Editing a nanobody against the ribosomal processing cysteine protease Prp

Target, Prp from Bacillaceae: MITAKILSADQRILGFEISGHAESGPYGHDLVCAAVSAVSFGAANALMEVAGCEPEIVQGGEGGYLKVILTGKDKEEEKALTLLEGLLISLRTIEQDYSQYITIIN

Starting binder, a nanobody (VHH) of 125 residues: QVQLVETGGGLVQAGGSLRLSCAASGRTFSRYVMAWFRQAPGTEREFVALISRRGKTEYADSVKGRFVISRDNDKNMAYLQMNSLKSEDTAIYYCGAARYLTIGGFHSPEGYDYWGQGTQVTVSS

Modelled complex:
Amino acid sequence: MITAKILSADQRILGFEISGHAESGPYGHDLVCAAVSAVSFGAANALMEVAGCEPEIVQGGEGGYLKVILTGKDKEEEKALTLLEGLLISLRTIEQDYSQYITIIN
Amino acid sequence: QVQLVETGGGLVQAGGSLRLSCAASGRTFSRYVMAWFRQAPGTEREFVALISRRGKTEYADSVKGRFVISRDNDKNMAYLQMNSLKSEDTAIYYCGAARYLTIGGFHSPEGYDYWGQGTQVTVSS
């Protein structure tokens, strides 16, 4: 089970945390792991390159864990908020067809 | 398509200092996370320090407080100032470059797309 936790304050998304992301599992789990990796790493890279942010990033567990959180002035960057809202919609899109493999905590 | 060349290695006595330089070729140096890794004989390449595109730094615990990574985007250079050197710091030092965060991460060699040839640092006691 992949868990995608949305980190928010004052109704503004400040970051996200992905866990339970392993390479092995039943058919369909590997597809969801790949999809979640694509959208989550894509969002992290977009925060840095497109929004010009320097988020705090924590990775671990042989690639099974990723936490990205905006700090300081980056929390007010509107491009970053837009990118993170887009990420939430991407994760919801995956969840709609694969709810047995992914849980979103918002 | 980035080529990296390290310089500044050499022999130094314990307690001494060295400054490593990493010269990058290419038009997009400012878009890369730059890092230093090191490899002693019989070991795997290990993380030393990184500097983000905008200058945020991270260090391995073993070098924190002694080493300083920096970059000069106008000159396409990254630097590693190594102070208070110890015999344990003896290794080949490699400069690495990564454009994007991937599953390998910035603290593992698998997270980097381009490498220099390495420069030897030897710390004598």
């Amino acid at each position: 089970m992949i868990t995608a936790k949305i980190l928010s304050a004052d109704q503004r998304i400040l970051g996200f945390e992905i866990s339970g992301h392993a390479e092995s599992g039943p058919y369909g789990h590997d597809l969801v792991c790949a999809a979640v990796s694509a959208v989550s790493f894509g969002a992290a890279n977009a925060l840095m390159e497109v929004a010009g942010c320097e988020p705090e990033i924590v990775q671990g567990g042989e690639g099974g864990y990723l936490k990205v959180i905006l700090t300081g002035k980056d929390k007010e960057e509107e491009k970053a908020l837009t990118l993170l809202e887009g990420l939430l919609i991407s994760l919801r899109t995956i969840e709609q067809d694969y709810s047995q493999y992914i849980t979103i905590i918002n | 398509q980035v080529q990296l060349v390290e310089t500044g290695g050499g022999l130094v006595q314990a307690g001494g200092s060295l400054r490593l330089s990493c010269a990058a070729s290419g038009r997009t140096f400012s878009r890369y996370v730059m890092a230093w890794f090191r490899q002693a004989p019989g070991t795997e390449r290990e993380f030393v320090a990184l500097i983000s595109r905008r200058g945020k730094t991270e260090y391995a615990d073993s070098v924190k407080g002694r080493f300083v990574i920096s970059r000069d985007n106008d000159k396409n250079m990254a630097y590693l100032q190594m102070n208070s050197l110890k015999s344990e710091d003896t290794a080949i030092y490699y400069c690495g470059a990564a454009r994007y965060l991937t599953i390998g991460g910035f603290h593992s060699p698998e997270g980097y797309d381009y490498w220099g040839q390495g420069t030897q640092v030897t710390v004598s006691s």

The site on Prp comprised a helical face (F41, A44, N45, M48, E49), strand residues (E56, I57, Q59, L66) and loop residues (G52, E54, P55, G63), placing a hydrophobic patch beside several glutamates. Residues are numbered sequentially along each chain, not by an antibody scheme. However plausible they look, all structures and binding effects here were computed, not measured.

In CDR2 of the starting binder, S52 hydrogen-bonded to target E54, R54 lay against target G52 and E54, and K56 formed a salt bridge with target E56. In CDR3, R99 paired with target E49, Y100 rested on target N45, and L101 sat against target F41, I57 and Q59. The backbones of L101 and T102 hydrogen-bonded to target N45 and Q59 respectively, and I103 touched target G63.

Round 1. According to the model, L101Q in CDR3 likely diminished binding by a large margin. The glutamine still reached target F41 and I57, kept the backbone bond to N45, and added a hydrogen bond to Q59. The pose shifted, however, and although some new contacts formed, binder S52 and R54 lost their original hydrogen bonds to the target loop. A polar amide was probably costly to bury in this largely hydrophobic patch. The starting design remained the baseline.

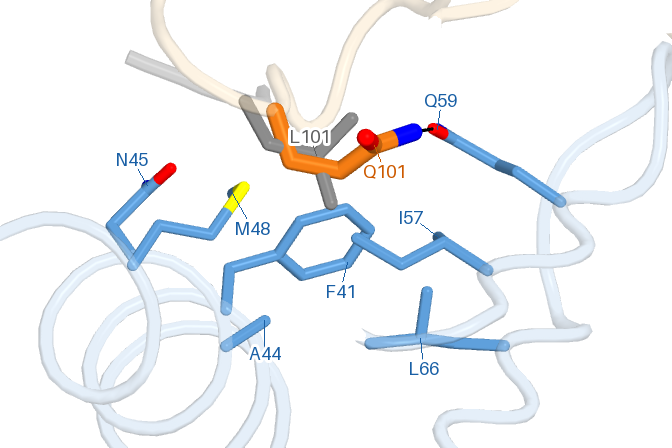
L101Q near target F41, N45, I57 and Q59, with the old side chain gray, the new one orange and target residues blue. The close-ups each come from a single predicted structure, whose polar contacts are dashed; the discussion ignores those that don't recur across predictions.

Round 2. The verdict on F106N in CDR3 was a severely impaired binder, as predicted by the model. The phenylalanine had only grazed target Q59, and the asparagine made no lasting target contact. Binder Y100 and I103 gained packing on target E49 and F41 respectively, so the contacts did not explain the loss. The ring may have supported the shape of CDR3. The edit was discarded.

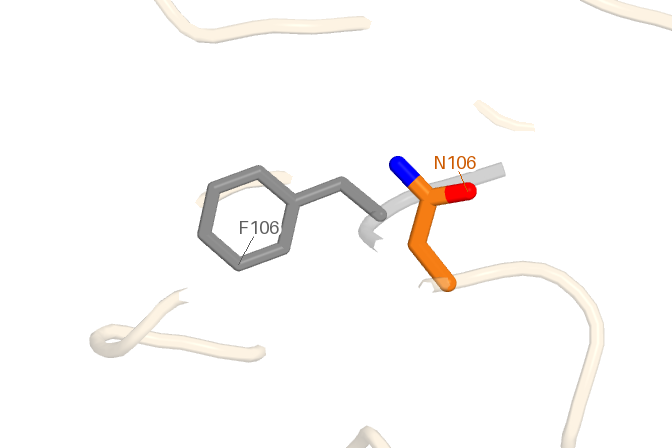
F106N, with no target residue close enough to be drawn.

Round 3. With Y100E in CDR3, predicted target engagement was greatly reduced relative to the baseline. The tyrosine had rested on target N45, whereas the variant could not be placed reliably on the target, leaving no new contacts to inspect. Repulsion between the added carboxylate and nearby target E49 was a plausible cause. Y100 stayed.

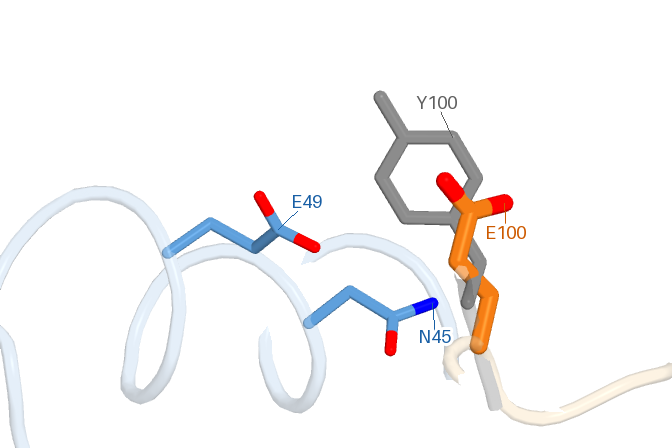
Y100E beside target N45 and E49.

Round 4. When L101V was introduced into the baseline, modelled binding declined. Valine kept the contacts with target F41 and I57 and the backbone bond to N45, and met M48 in place of Q59. Binder Y100 also gained a hydrogen bond to target E49. Hydrophobic character alone seemed insufficient, perhaps because the shorter, beta-branched side chain fitted the patch less well. Leucine was retained.

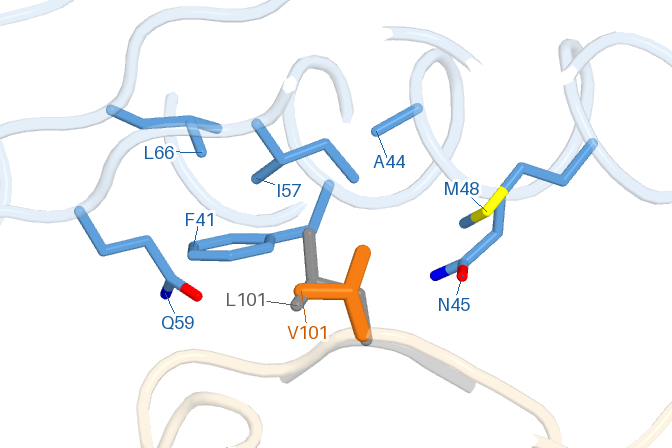
L101V among target F41, N45, M48, I57 and Q59.

Round 5. The variant with K56R in CDR2 and T102H in CDR3 was dropped, as it was predicted to bind far worse. Binder position 56 exchanged its salt bridge with target E56 for a hydrogen bond to the backbone of P55. H102 lost the backbone bond to target Q59 and only brushed F41 and Q59. Extra packing by binder R54 and I103 did not compensate. Either lost polar contact could have mattered, and the two edits were not separated.

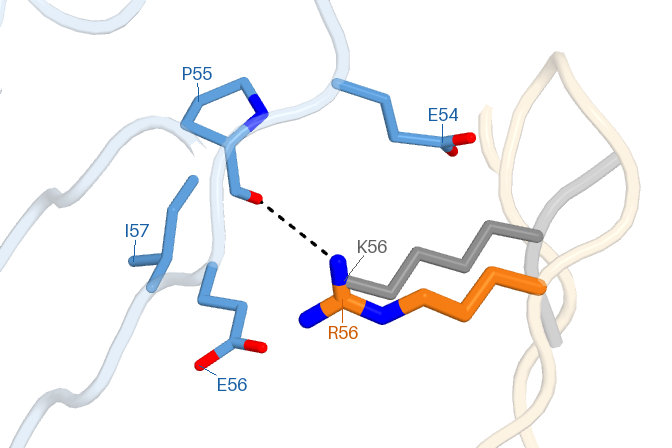
K56R alongside target E54, P55, E56 and I57.

Round 6. Computed affinity after E58N in CDR2 stood about level with that of the baseline. Neither glutamate nor asparagine held a steady contact with the target. Removing a negative charge outside the interface apparently offered little, even against an acidic site, and the edit was not carried forward.

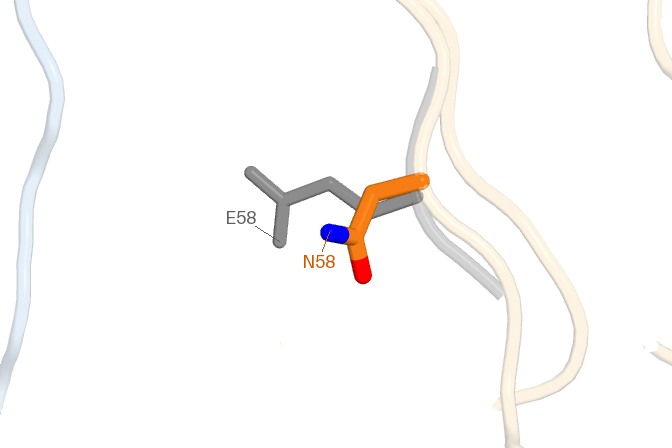
E58N, with no target residue near enough to appear.

Round 7. From what the model said, S52M and R54K together in CDR2 likely enhanced binding. Methionine replaced the serine's hydrogen bond to target E54 with packing against M48 and E54. Lysine preserved the arginine's interactions, lying against target G52 and E54, bonding to the backbone of G52 and using its own backbone to bond to E54. Binder G55 and K56 gained backbone hydrogen bonds to target E54, while L101 lost its contact with target Q59. Added hydrophobic packing and a better-seated CDR2 could explain the gain, though neither edit could be credited alone. The pair entered the baseline.

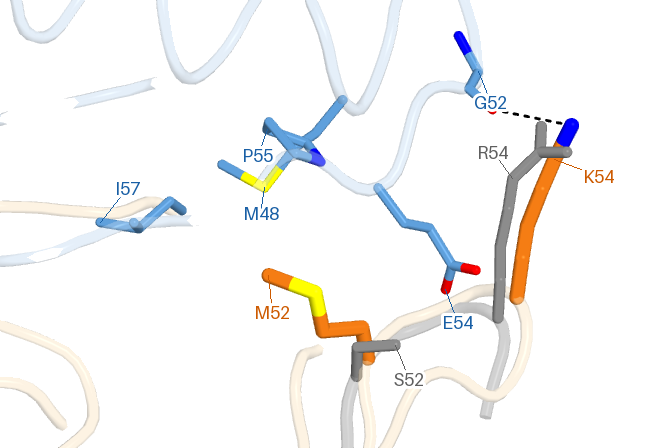
S52M and R54K near target M48, G52 and E54.

Round 8. For Y100I with F106M, both in CDR3, the predicted verdict was a much poorer binder. In the baseline, Y100 lay on target N45 and F106 now packed against target M48. The variant gave no trustworthy pose, so its contacts could not explain the result. Removing both aromatic rings may have unsettled CDR3. Neither edit was kept.

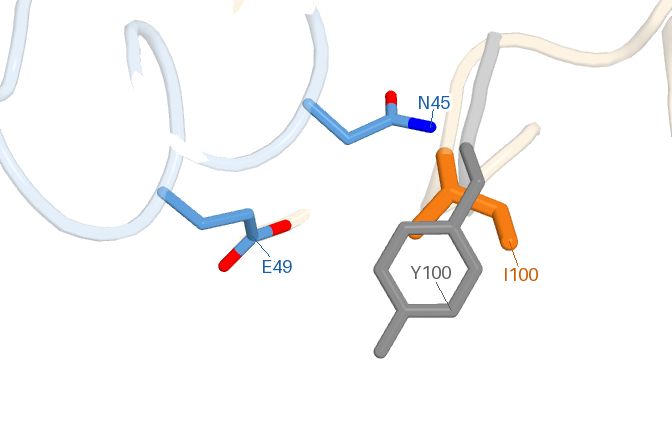
Y100I next to target N45 and E49.

Round 9. The effect of K54A in CDR2 with L101I in CDR3 was a large reduction in modelled engagement. Alanine kept the contacts with target E54 but lost both the packing and the hydrogen bond at G52. Isoleucine retained target F41, I57 and the backbone bond to N45, and added M48 and Q59. The lost grip on the loop, an awkward fit of the beta-branched isoleucine, or both could have been responsible. The baseline was unchanged.

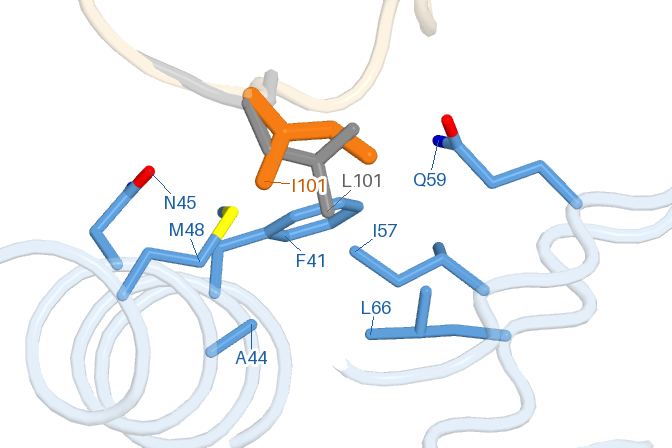
L101I among target F41, N45, M48, I57 and Q59.

Round 10. When Y100R was introduced into CDR3, predicted binding improved. Arginine rested on target N45 as tyrosine had, but also packed against E49 and formed a salt bridge with it. Binder R99 gave up its own bridge to target E49, while binder R53 gained one, along with a backbone bond to target E54. A long, positive side chain appeared to suit this acidic part of the helix, consistent with the result for glutamate in round 3. This design became the baseline.

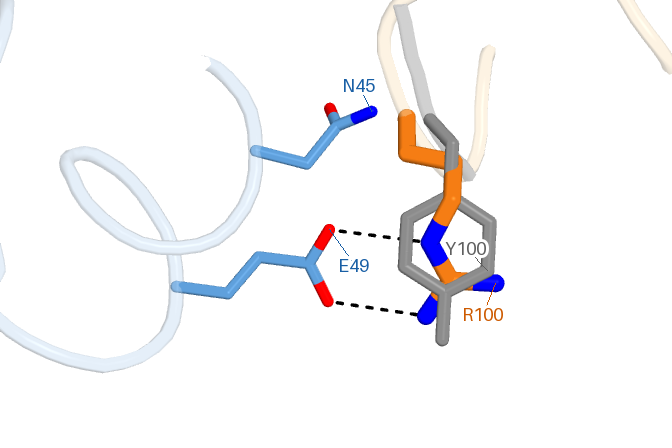
Y100R beside target N45 and E49.

Round 11. The K54A variant, this time a single edit, was set aside because it was expected to bind worse. Alanine again held on to target E54 and lost G52, and neighbouring binder R53 lost its backbone bond to target E54. The lysine's reach to the G52 backbone therefore seemed useful. This suggested that K54A had contributed to the loss in round 9, although the different baselines left the share of L101I uncertain.

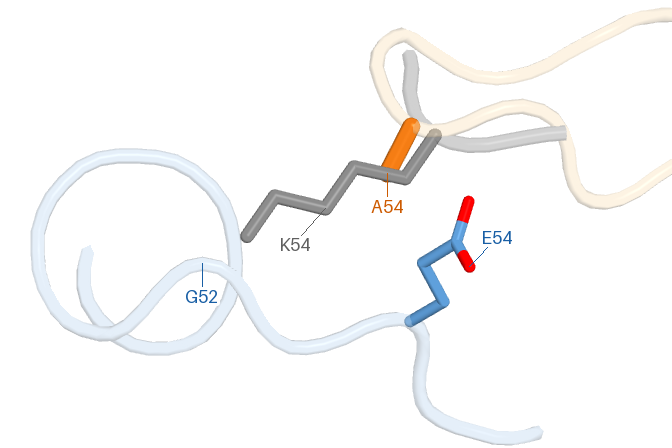
K54A facing target G52 and E54.

Round 12. Predicted affinity after R53A in CDR2 stood far below that of the baseline. The backbone bond to target E54 survived, but the salt bridge to E49 disappeared, with no other contact changes. That charge pair was probably a major support of the interface, even with binder R100 engaging the same glutamate. R53 was retained.

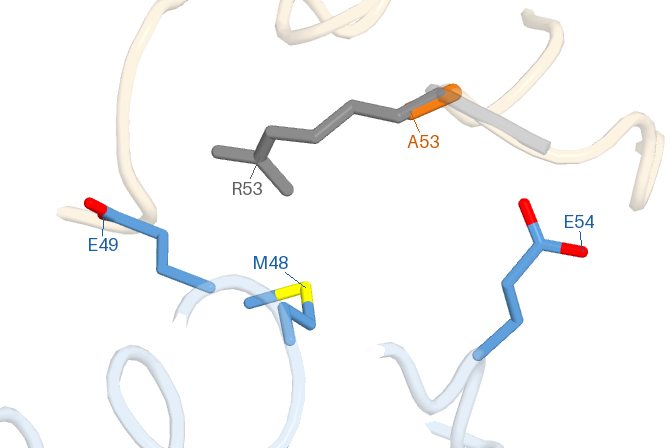
R53A near target M48, E49 and E54.

Round 13. By the model's account, L101F in CDR3 likely weakened binding. Leucine in this baseline touched target F41, I57 and Q59. Phenylalanine kept these and the backbone bond to N45, and extended to M48 and L66, but binder T102 lost its backbone bond to target Q59. The larger ring may have displaced the adjacent backbone, at a cost that the wider packing did not repay. Leucine stayed.

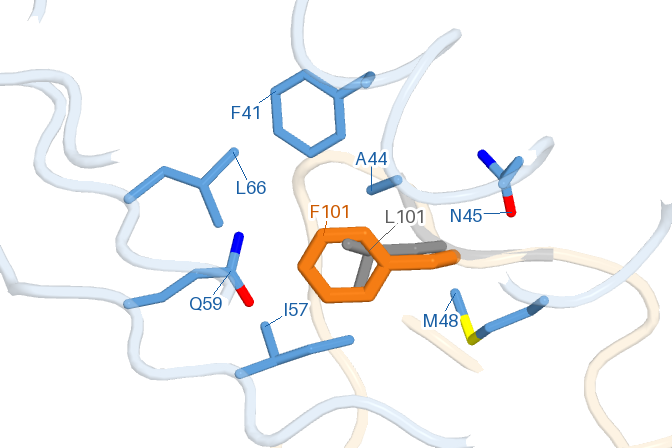
L101F among target F41, M48, I57, Q59 and L66.

Round 14. The entry for R100Y with I103L, both in CDR3, was an impaired binder in the prediction. Restoring tyrosine left only the packing on target N45 at that position. Binder R99 recovered its bridge to target E49, and R53 lost its backbone bond to target E54. L103 settled against target F41, where isoleucine had only skimmed F41, Q59 and G63. Undoing round 10 was a likely explanation, but I103L was not tested alone. Both edits were discarded.

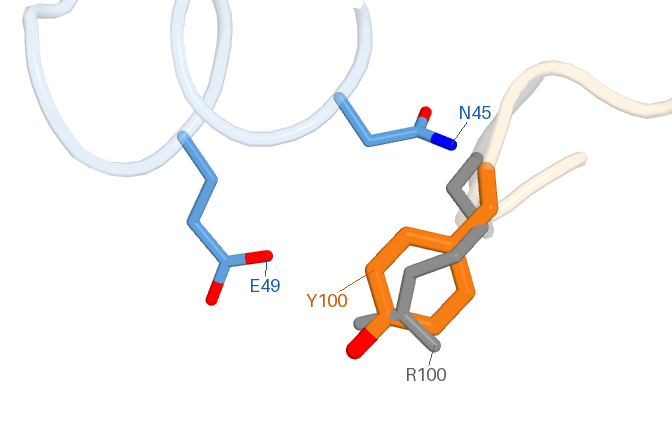
R100Y next to target N45 and E49.

Round 15. With K54N in CDR2 and R99H in CDR3, computed engagement fell sharply relative to the baseline. Asparagine lost the lysine's hold on target G52 and E54, while position 99 remained marginal to target E49. The pose shifted, separating binder M52 from target M48 and E54 and breaking the bridge from binder R53 to target E49. New packing on target M48 and S37 did not make up for this. The changes pointed to a dislodged CDR2, without excluding an effect of R99H. The baseline stood.

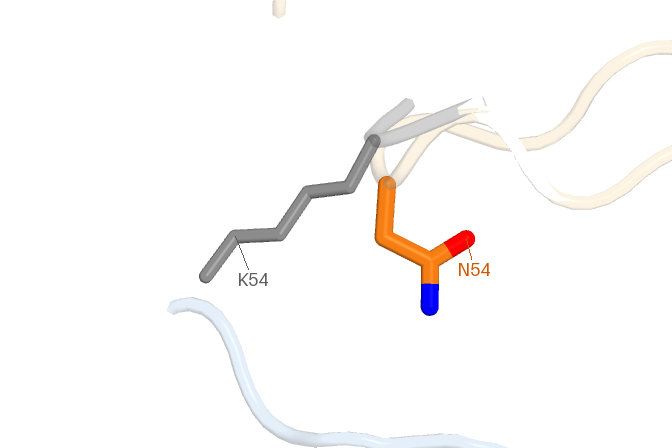
K54N, with the old binder laid onto the new pose and no target residue close enough to be drawn.

Round 16. The variant carrying R100H and T102S in CDR3 was dropped, with much weaker predicted binding. Histidine made a hydrogen bond to target E49 in place of the arginine's salt bridge and its packing on N45 and E49. Serine preserved the backbone bond to target Q59. The shorter, mostly neutral histidine was the more evident suspect, though losing the threonine methyl group could also have affected the loop.

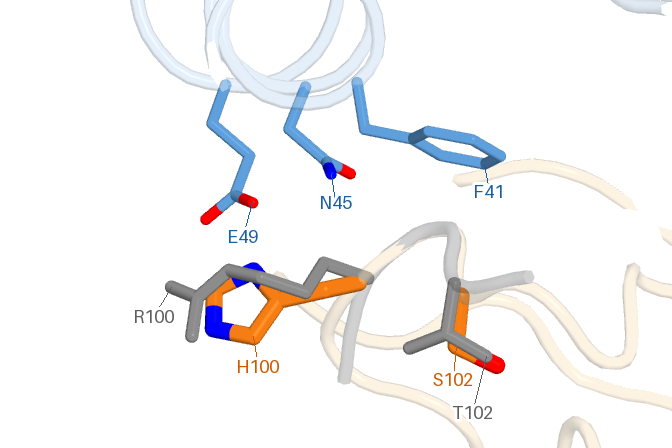
R100H and T102S with target F41, N45 and E49.

The best design overall came from round 10 and carried S52M, R54K and Y100R. It was predicted to bind far better than the starting nanobody, and its interface was modelled with confidence.

Final binder: QVQLVETGGGLVQAGGSLRLSCAASGRTFSRYVMAWFRQAPGTEREFVALIMRKGKTEYADSVKGRFVISRDNDKNMAYLQMNSLKSEDTAIYYCGAARRLTIGGFHSPEGYDYWGQGTQVTVSS

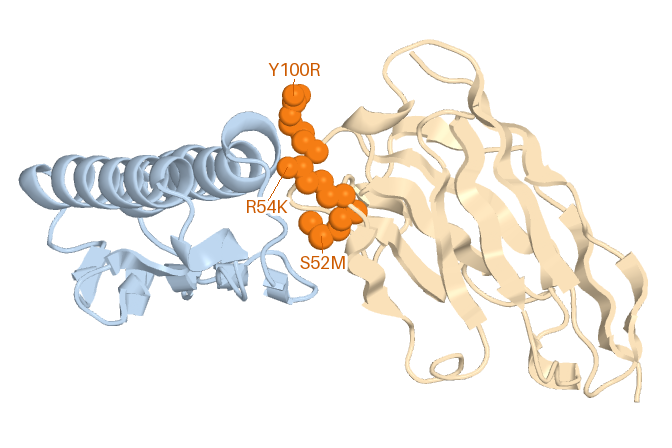
The whole final complex, with the target pale blue, the binder pale orange and the side chains changed by S52M, R54K and Y100R as orange spheres.

Against this target, the predictions favored long, positive side chains around the helical glutamate E49, supplied by binder R53 and R100, with R100 also covering target N45. Along the target loop, they favored a side chain at binder position 54 long enough to bond to the backbone of target G52, as lysine and arginine both did. The backbone of binder residues 53 to 56 bonded to target E54, and binder M52 lay against target M48 and E54, although its benefit was seen only together with R54K.

On the hydrophobic side, the predictions favored leucine at binder position 101 against target F41, I57 and Q59, with the backbone bonds from L101 to target N45 and from T102 to target Q59 intact. They also favored keeping binder F106, which ended up against target M48. The changes to avoid were a negative charge at binder position 100, shortened side chains at 53 or 54, a small polar residue at 106, and polar, smaller or bulkier replacements for L101, even those that touched more of the target.